Substitutions in a minibinder against a mycothiol-dependent enzyme

The target was a maleylpyruvate isomerase family mycothiol-dependent enzyme from Sphingomonas paeninsulae: MALETAALTFDTDEKIDWFGPPMRISRLFAARQMEVWCYGQDVYDTFGVKRINADRIRQVVDFGVRTRRFAFDINGLDVPTAPEVSLSSPGGEVWHWGDAQAVERIYGTAEQFALVVTQRRNIEDTSLVVQGDGAAKWMTIAQTIAGGPFTPPRPGLRI

The starting binder had 65 residues: GKKELRKKLKKNGIYDELVLKSFEMIYDVYEEHGIEGSFKESVRKVYKNTRFPKFKSYKEAYLKI

Predicted complex (target, then binder):
């Protein structure tokens, strides 16, 4: 029951209609992968060891981008125009989301973006470059975990 | 190792795959980085420090193993 809610917000593919509102199975899988990554990050943080990520974190980043509207909605805020997001991957590729003509932009590493959107880090404790008021607001409220709204750690607590 | 950990967790009523994977990840970090103390102490430390709502709901079940 509760596991379907966030996926249904973004489901445009195959749907399951008898569990209530239609839901994409691929969305449930992506949320699970995000949760595993998120819980894993707390483990590394607890022991003070650096996590080595691989390009499969693209799934977490993509889920973070796809939950942008959700983050604004649960905070009772109007959804601003989306920024362009341009991120360097752990493997040395550059990943893009959004319109190349967007006025607002977010740049940095995919790893730091994943940390912000999963609320494992405060945006102030990253080197992400954020240009635009809507993008800046998003980086303060981003949330991939259902429920809430929740808040990121205070600056300095998770670095 | 991890295979034995997973069996022990299942024997004690822990079947949620996300929970099982999270314990396995604690085990991986514990072994790879030579964390001092017992594995059980490491699990307790993660639970105290975690922002994992789901982990906290399964904490009592683990303490029985």
């Amino acid at each position: 029951m509760a596991l379907e809610t966030a996926a249904l917000t973004f489901d445009t593919d195959e749907k399951i209609d008898w569990f209530g509102p239609p839901m994409r199975i691929s969305r449930l899988f992506a949320a699970r992968q995000m949760e595993v990554w998120c819980y894993g990050q707390d483990v590394y943080d607890t022991f003070g060891v650096k996590r080595i990520n691989a390009d499969r974190i693209r799934q977490v980043v993509d889920f973070g981008v796809r939950t942008r509207r959700f983050a604004f909605d649960i905070n009772g805020l109007d959804v601003p125009t989306a920024p362009e997001v341009s991120l360097s991957s752990p493997g040395g590729e550059v990943w893009h989301w959004g319109d190349a003509q967007a006025v607002e932009r977010i740049y940095g590493t995919a790893e730091q973006f994943a940390l912000v959107v999963t609320q494992r880090r405060n945006i102030e404790d990253t080197s992400l470059v954020v240009q635009g008021d809507g993008a800046a607001k998003w980086m303060t409220i981003a949330q991939t975990i259902a429920g809430g709204p929740f808040t990121p750690p205070r600056p300095g607590l998770r670095i | 190792g991890k295979k034995e950990l997973r069996k022990k967790l299942k024997k004690n009523g822990i079947y949620d795959e996300l929970v099982l994977k999270s314990f396995e990840m604690i085990y991986d970090v514990y072994e790879e980085h030579g964390i001092e103390g017992s594995f059980k102490e490491s699990v307790r430390k993660v639970y105290k420090n975690t922002r994992f709502p789901k982990f906290k709901s399964y904490k009592e079940a683990y303490l029985k193993i």

The site comprised a target helix bearing Tyr39, Asp42, Val43, Thr46 and Phe47, and loops bearing Arg120 and Arg158. The binder covered it with helices 2 and 3 and adjoining loops. Nothing was tested in the laboratory, and all structures and binding outcomes were computed. Each step altered the incumbent, the best design so far, which stayed in place unless a replacement is stated.

Step 1. With Val46His/Phe52Val, the binder was predicted to grip more loosely than the incumbent. Binder Val46 had rested against target Val43, Thr46 and Phe47. Histidine left the latter two and hydrogen-bonded to the target's Tyr39 backbone, while the smaller Val52 only grazed that tyrosine. Either loss of packing could have been responsible.

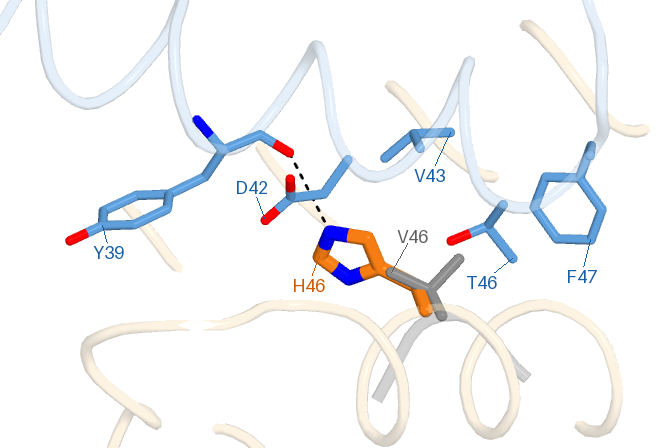
Val46His near target Tyr39, Asp42, Val43, Thr46 and Phe47, with the old side chain gray, the new one orange and target residues blue. The close-ups each come from a single predicted structure, whose polar contacts are dashed; some don't hold up in repeat predictions, and the text doesn't count them.

Step 2. According to the prediction, Val29Thr bound far worse. The valine in helix 2 had lain against target Val43, Tyr44 and Phe47, and the variant could not be placed reliably. Threonine is close to valine in shape, so the likely cost was burying a hydroxyl in a hydrophobic patch.

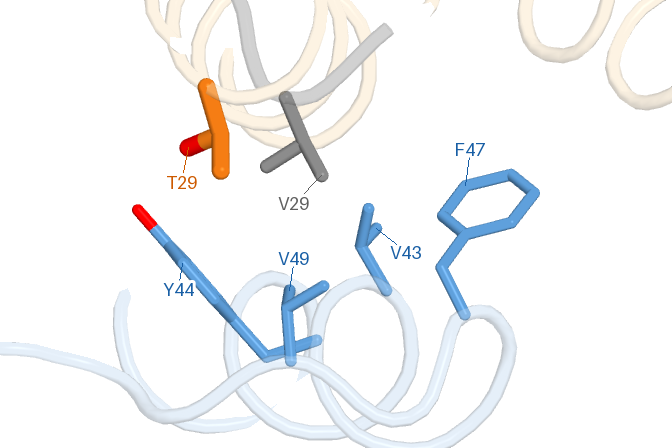
Val29Thr, laid onto the earlier pose, near target Val43, Tyr44, Phe47 and Val49.

Step 3. Met25Phe/Phe55Tyr performed on par with the incumbent in the model. Phe25 kept methionine's contacts with target Val36 and Gly40, suggesting room for a ring there. In the binder's loop, Tyr55 did not maintain phenylalanine's contact with target Tyr39.

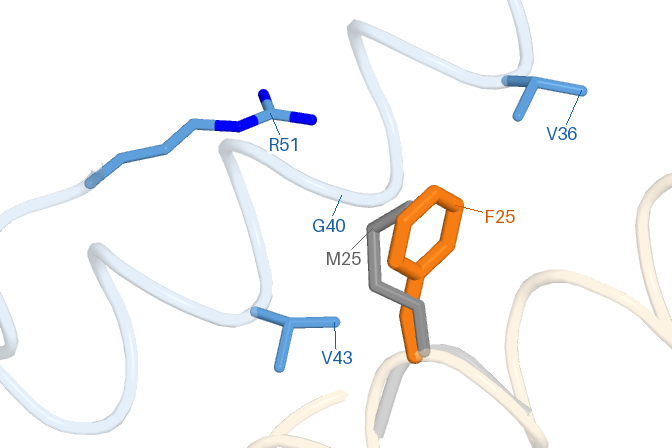
Met25Phe near target Val36, Gly40, Val43 and Arg51.

Step 4. Ile35Trp/Phe55Ser was expected to loosen the grip. Tryptophan met target Phe47 as isoleucine had, gaining no partner for its bulk. Ser55 lost target Tyr39, and binder Thr50 lost its hydrogen bond to target Asp42. The two substitutions could not be judged separately.

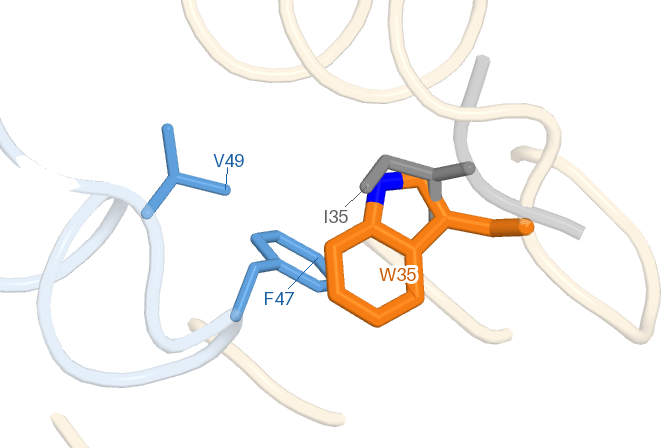
Ile35Trp near target Phe47 and Val49.

Step 5. Val46Leu was predicted to bind far worse, and no dependable binding arrangement emerged. Leucine is as hydrophobic as valine but branches farther from the backbone, so it probably fitted poorly between helix 3 and target Val43, Thr46 and Phe47.

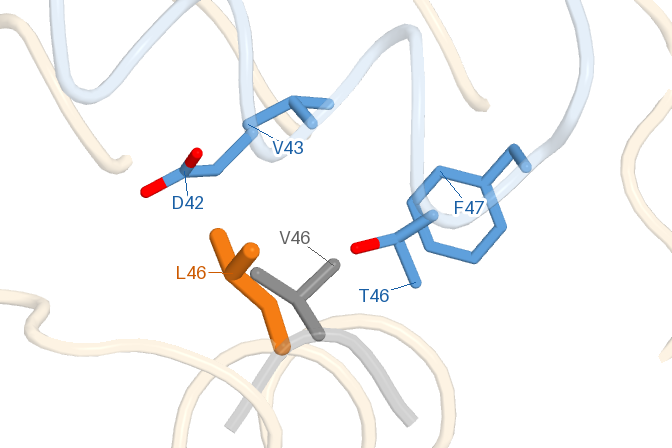
Val46Leu near target Asp42, Val43, Thr46 and Phe47.

Step 6. Val46Ile performed worse than the incumbent in the model. Isoleucine retained valine's partners, but binder Arg51 lost a backbone hydrogen bond to target Arg120. Sharing valine's branching may have made isoleucine less disruptive than leucine.

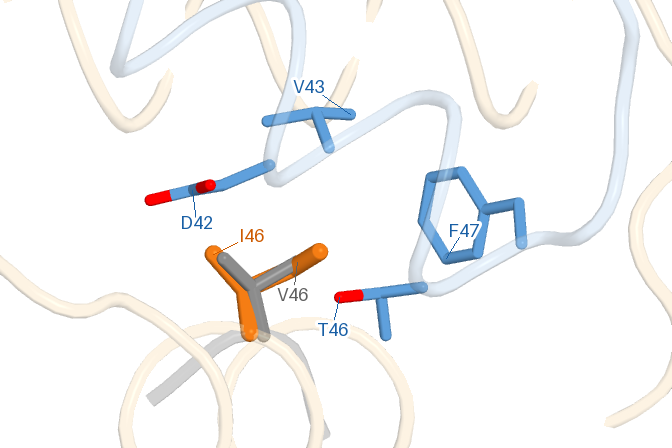
Val46Ile near target Asp42, Val43, Thr46 and Phe47.

Step 7. With Leu18Phe/Val46Leu, the predicted grip was far looser. Phe18 stayed peripheral, while Leu46 exchanged target Phe47 for Asp42. The binder shifted, and its Asn49 and Arg51 lost backbone hydrogen bonds to target Arg158 and Asp42, respectively. Given step 5, Leu46 was the likelier cause.

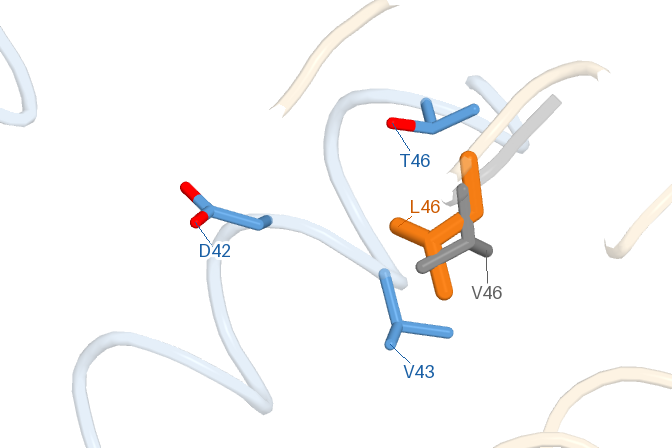
Val46Leu near target Asp42, Val43 and Thr46, with the old binder laid onto the new pose.

Step 8. According to the prediction, Val46Ile/Phe52Asp bound about as well as the incumbent. Ile46 kept valine's partners, and Asp52 left target Tyr39 to lie loosely near Asp42 and Arg120. Binder Ser22 and Ile26 formed new contacts with that tyrosine, perhaps offsetting the cost of Ile46.

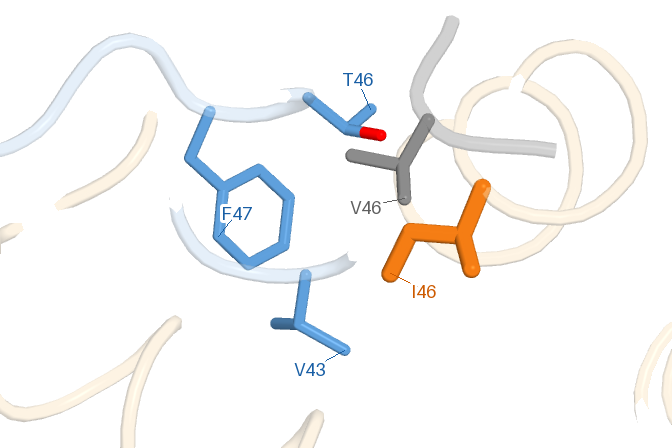
Val46Ile near target Val43, Thr46 and Phe47.

Step 9. Ser42Ile/Lys54Tyr performed far worse in the model. Ile42 touched target Phe47, as serine had, and position 54 traded a glancing contact with target Glu35 for one with Arg120. Binder Val29 lost target Phe47, possibly through crowding by Ile42, and the binder's Thr50 lost its hydrogen bond to target Asp42.

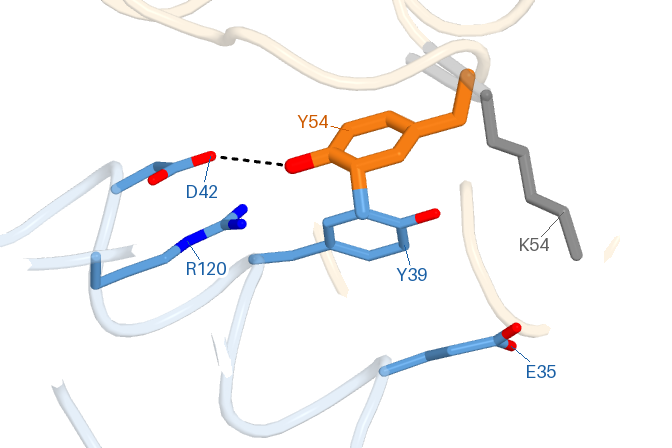
Lys54Tyr near target Glu35, Tyr39, Asp42 and Arg120.

Step 10. Asp16Asn was predicted to tighten the grip and became the incumbent. It removed a negative charge from a binder loop, but neither residue touched the target consistently. Binder Leu18 gained target Glu35, and binder Arg51 exchanged its hydrogen bond with target Arg120 for one to the Gln119 backbone. These contacts did not clearly explain the gain.

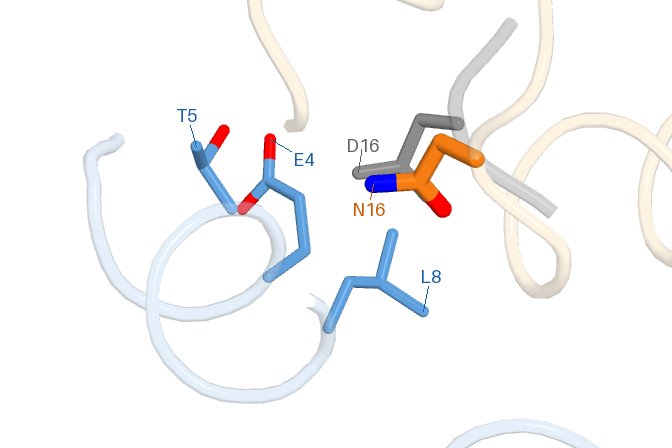
Asp16Asn with target Glu4, Thr5 and Leu8.

Step 11. Asn49Gln/Phe52Glu was predicted to bind far worse. The longer Gln49 lost asparagine's hydrogen bonds to target Thr46 and Arg158. Glu52 gave up contact with target Ile145 and formed a salt bridge with Arg120, but also approached the like-charged Asp42. The binder shifted, and its Arg51 lost the backbone bond to target Asp42.

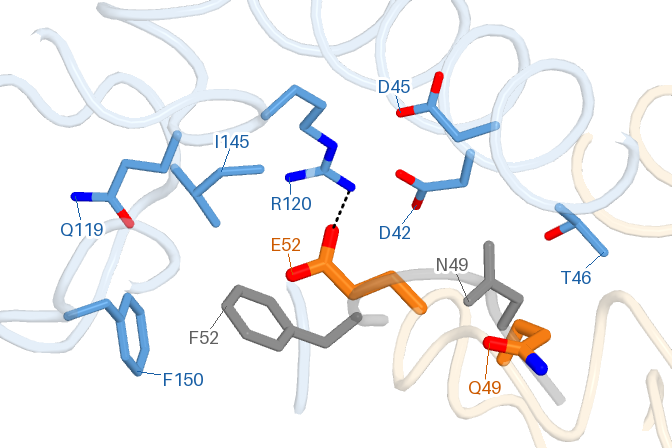
Asn49Gln/Phe52Glu near target Asp42, Thr46, Gln119, Arg120 and Ile145.

Step 12. Leu18Thr/Lys56Arg performed worse in the model. Leucine's packing against target Arg32, Glu35 and Val36 gave way to a hydrogen bond with Arg32, and the binder moved. Position 56 stayed off the interface, so lost hydrophobic contact at 18 was the more plausible cause.

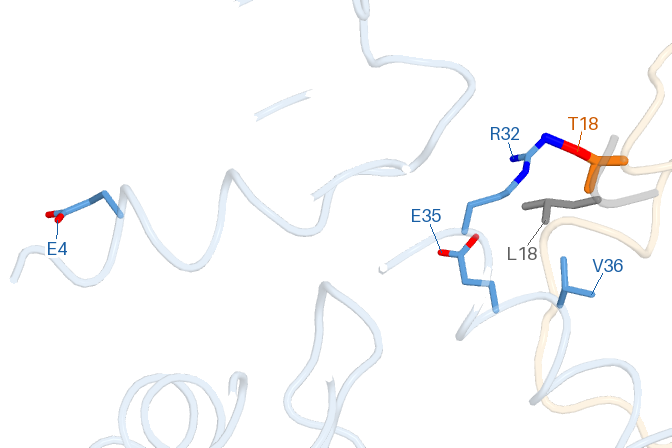
Leu18Thr with target Glu4, Arg32, Glu35 and Val36.

Step 13. With Ile35Val/Pro53Gly, the binder was expected to hold more loosely. Val35 still reached target Phe47, while Gly53 lost proline's faint contact with target Ile145. The pose changed, and binder Asn49 lost its hydrogen bond to target Thr46. Glycine may have made the loop too flexible.

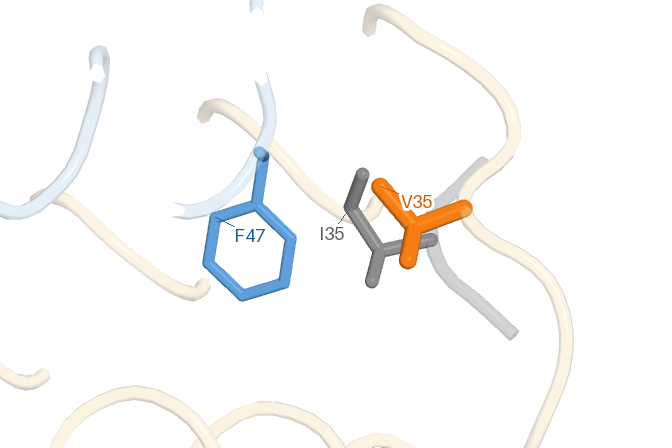
Ile35Val near target Phe47.

Step 14. Lys21Glu was predicted to bind much as the incumbent did. The glutamate in helix 2 kept contact with target Val36 and added a salt bridge to Arg32, and the binder shifted. Water may have weakened this charge pair at the rim of the site.

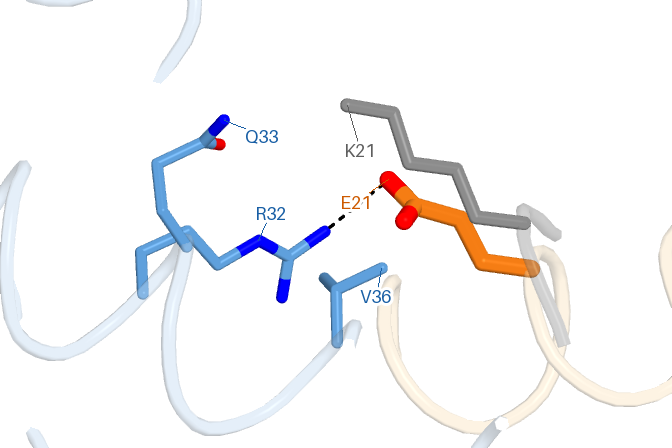
Lys21Glu near target Arg32, Gln33 and Val36.

Step 15. Glu17Tyr/Lys45Tyr performed far worse in the model. Both tyrosines replaced marginal contacts with closer ones: Tyr17 with target Arg32, Gln33 and Val36, and Tyr45 with target Thr46 and Phe47. However, the binder shifted and its Val46 and Asn49 lost target Thr46, suggesting that the rings displaced more valuable interactions.

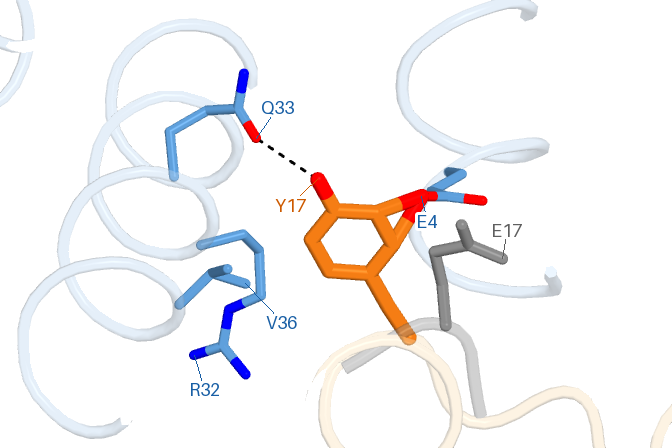
Glu17Tyr with target Glu4, Arg32, Gln33 and Val36.

Step 16. Val46Ile, now alongside Asn16, again loosened the predicted grip. Isoleucine added target Tyr39 to valine's partners, but the binder moved and its Leu18 and Lys21 lost target Val36. Even an extra methyl group seemed hard to accommodate.

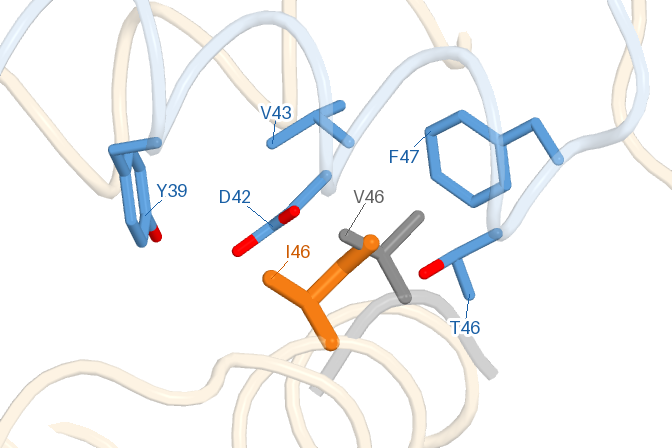
Val46Ile near target Tyr39, Asp42, Val43, Thr46 and Phe47.

Step 17. According to the prediction, Glu17Asp/Leu18Phe bound about as well as the incumbent. The shorter Asp17 lost a light contact with target Arg32. In a shifted pose, Phe18 kept target Glu35 and Val36 and exchanged Arg32 for Tyr39, apparently standing in adequately for leucine.

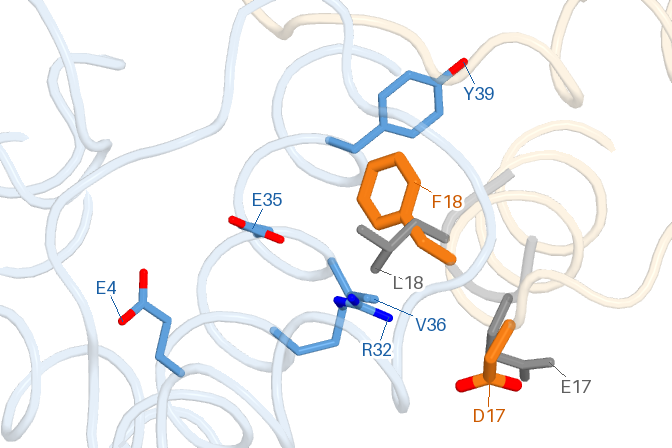
Glu17Asp/Leu18Phe with target Glu4, Arg32, Glu35, Val36 and Tyr39.

Step 18. Ser22Leu/Phe55Met performed better in the model and became the incumbent. Serine had only brushed target Tyr39, whereas Leu22 lay against it. Binder Leu18 also reached that tyrosine, and binder Met25 moved from target Val36 to Val43 and Tyr44. Position 55 had no stable contact before or after, so hydrophobic cover of the tyrosine was the likelier benefit, though not isolated.

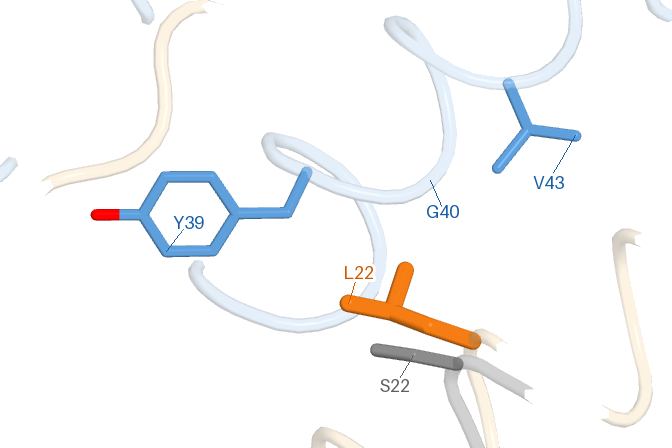
Ser22Leu near target Tyr39, Gly40 and Val43.

Step 19. With Lys8Leu/Met55Phe, the predicted grip was about unchanged. Position 8, in helix 1, stayed clear of the target. The restored Phe55 touched target Tyr39, while binder Thr50 lost its hydrogen bond to target Asp42. The result suggested that Met55 was dispensable.

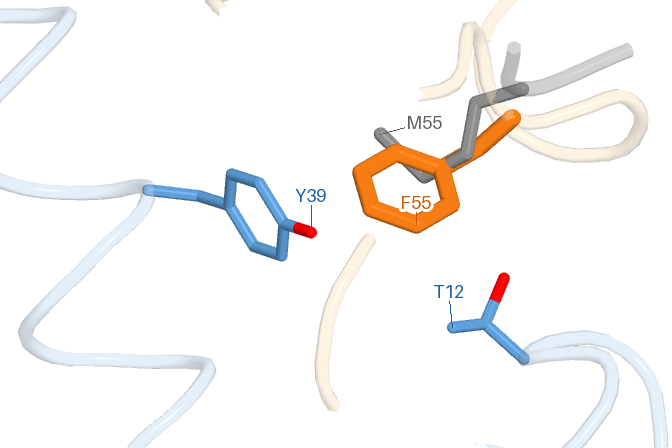
Met55Phe with target Thr12 and Tyr39.

The best design, from step 18, carried Asp16Asn/Ser22Leu/Phe55Met. It had a confidently modelled interface and was predicted to bind far better than the start.

Its sequence was: GKKELRKKLKKNGIYNELVLKLFEMIYDVYEEHGIEGSFKESVRKVYKNTRFPKMKSYKEAYLKI

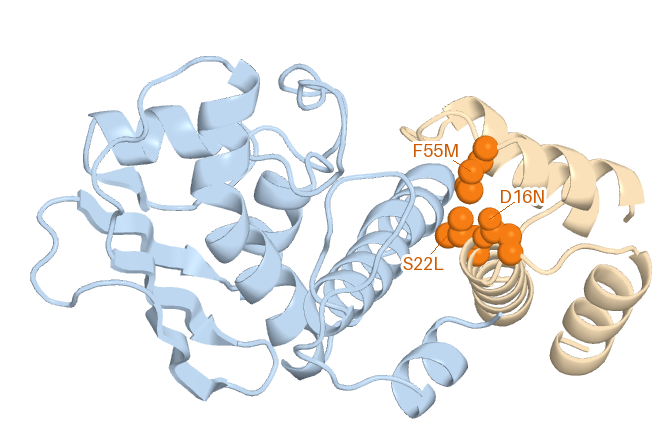
The final complex, with the target pale blue, the binder pale orange and side chains that differ from the start as orange spheres.

The predictions favored a closely fitted hydrophobic surface against target Val43, Tyr44 and Phe47. Binder Val29 and Val46 were central, supported by Met25, Ile26 and Ile35. Position 29 appeared to need a nonpolar side chain, and position 46 a compact one, with valine preferred to isoleucine and especially to leucine. Target Tyr39 and Val36 seemed to suit larger hydrophobic residues at binder positions 18 and 22. Asparagine was favored over aspartate at 16, for unclear reasons.

The favored design also kept polar anchors: binder Thr50 and Arg51 hydrogen-bonded to target Asp42, and binder Asn49 to target Arg158. The predictions argued against polar groups in the hydrophobic patch and, less certainly because the substitutions were paired, against added bulk at binder positions 42 and 45, a longer side chain at 49 or glycine at 53. New salt bridges brought no predicted gain in the variants tried.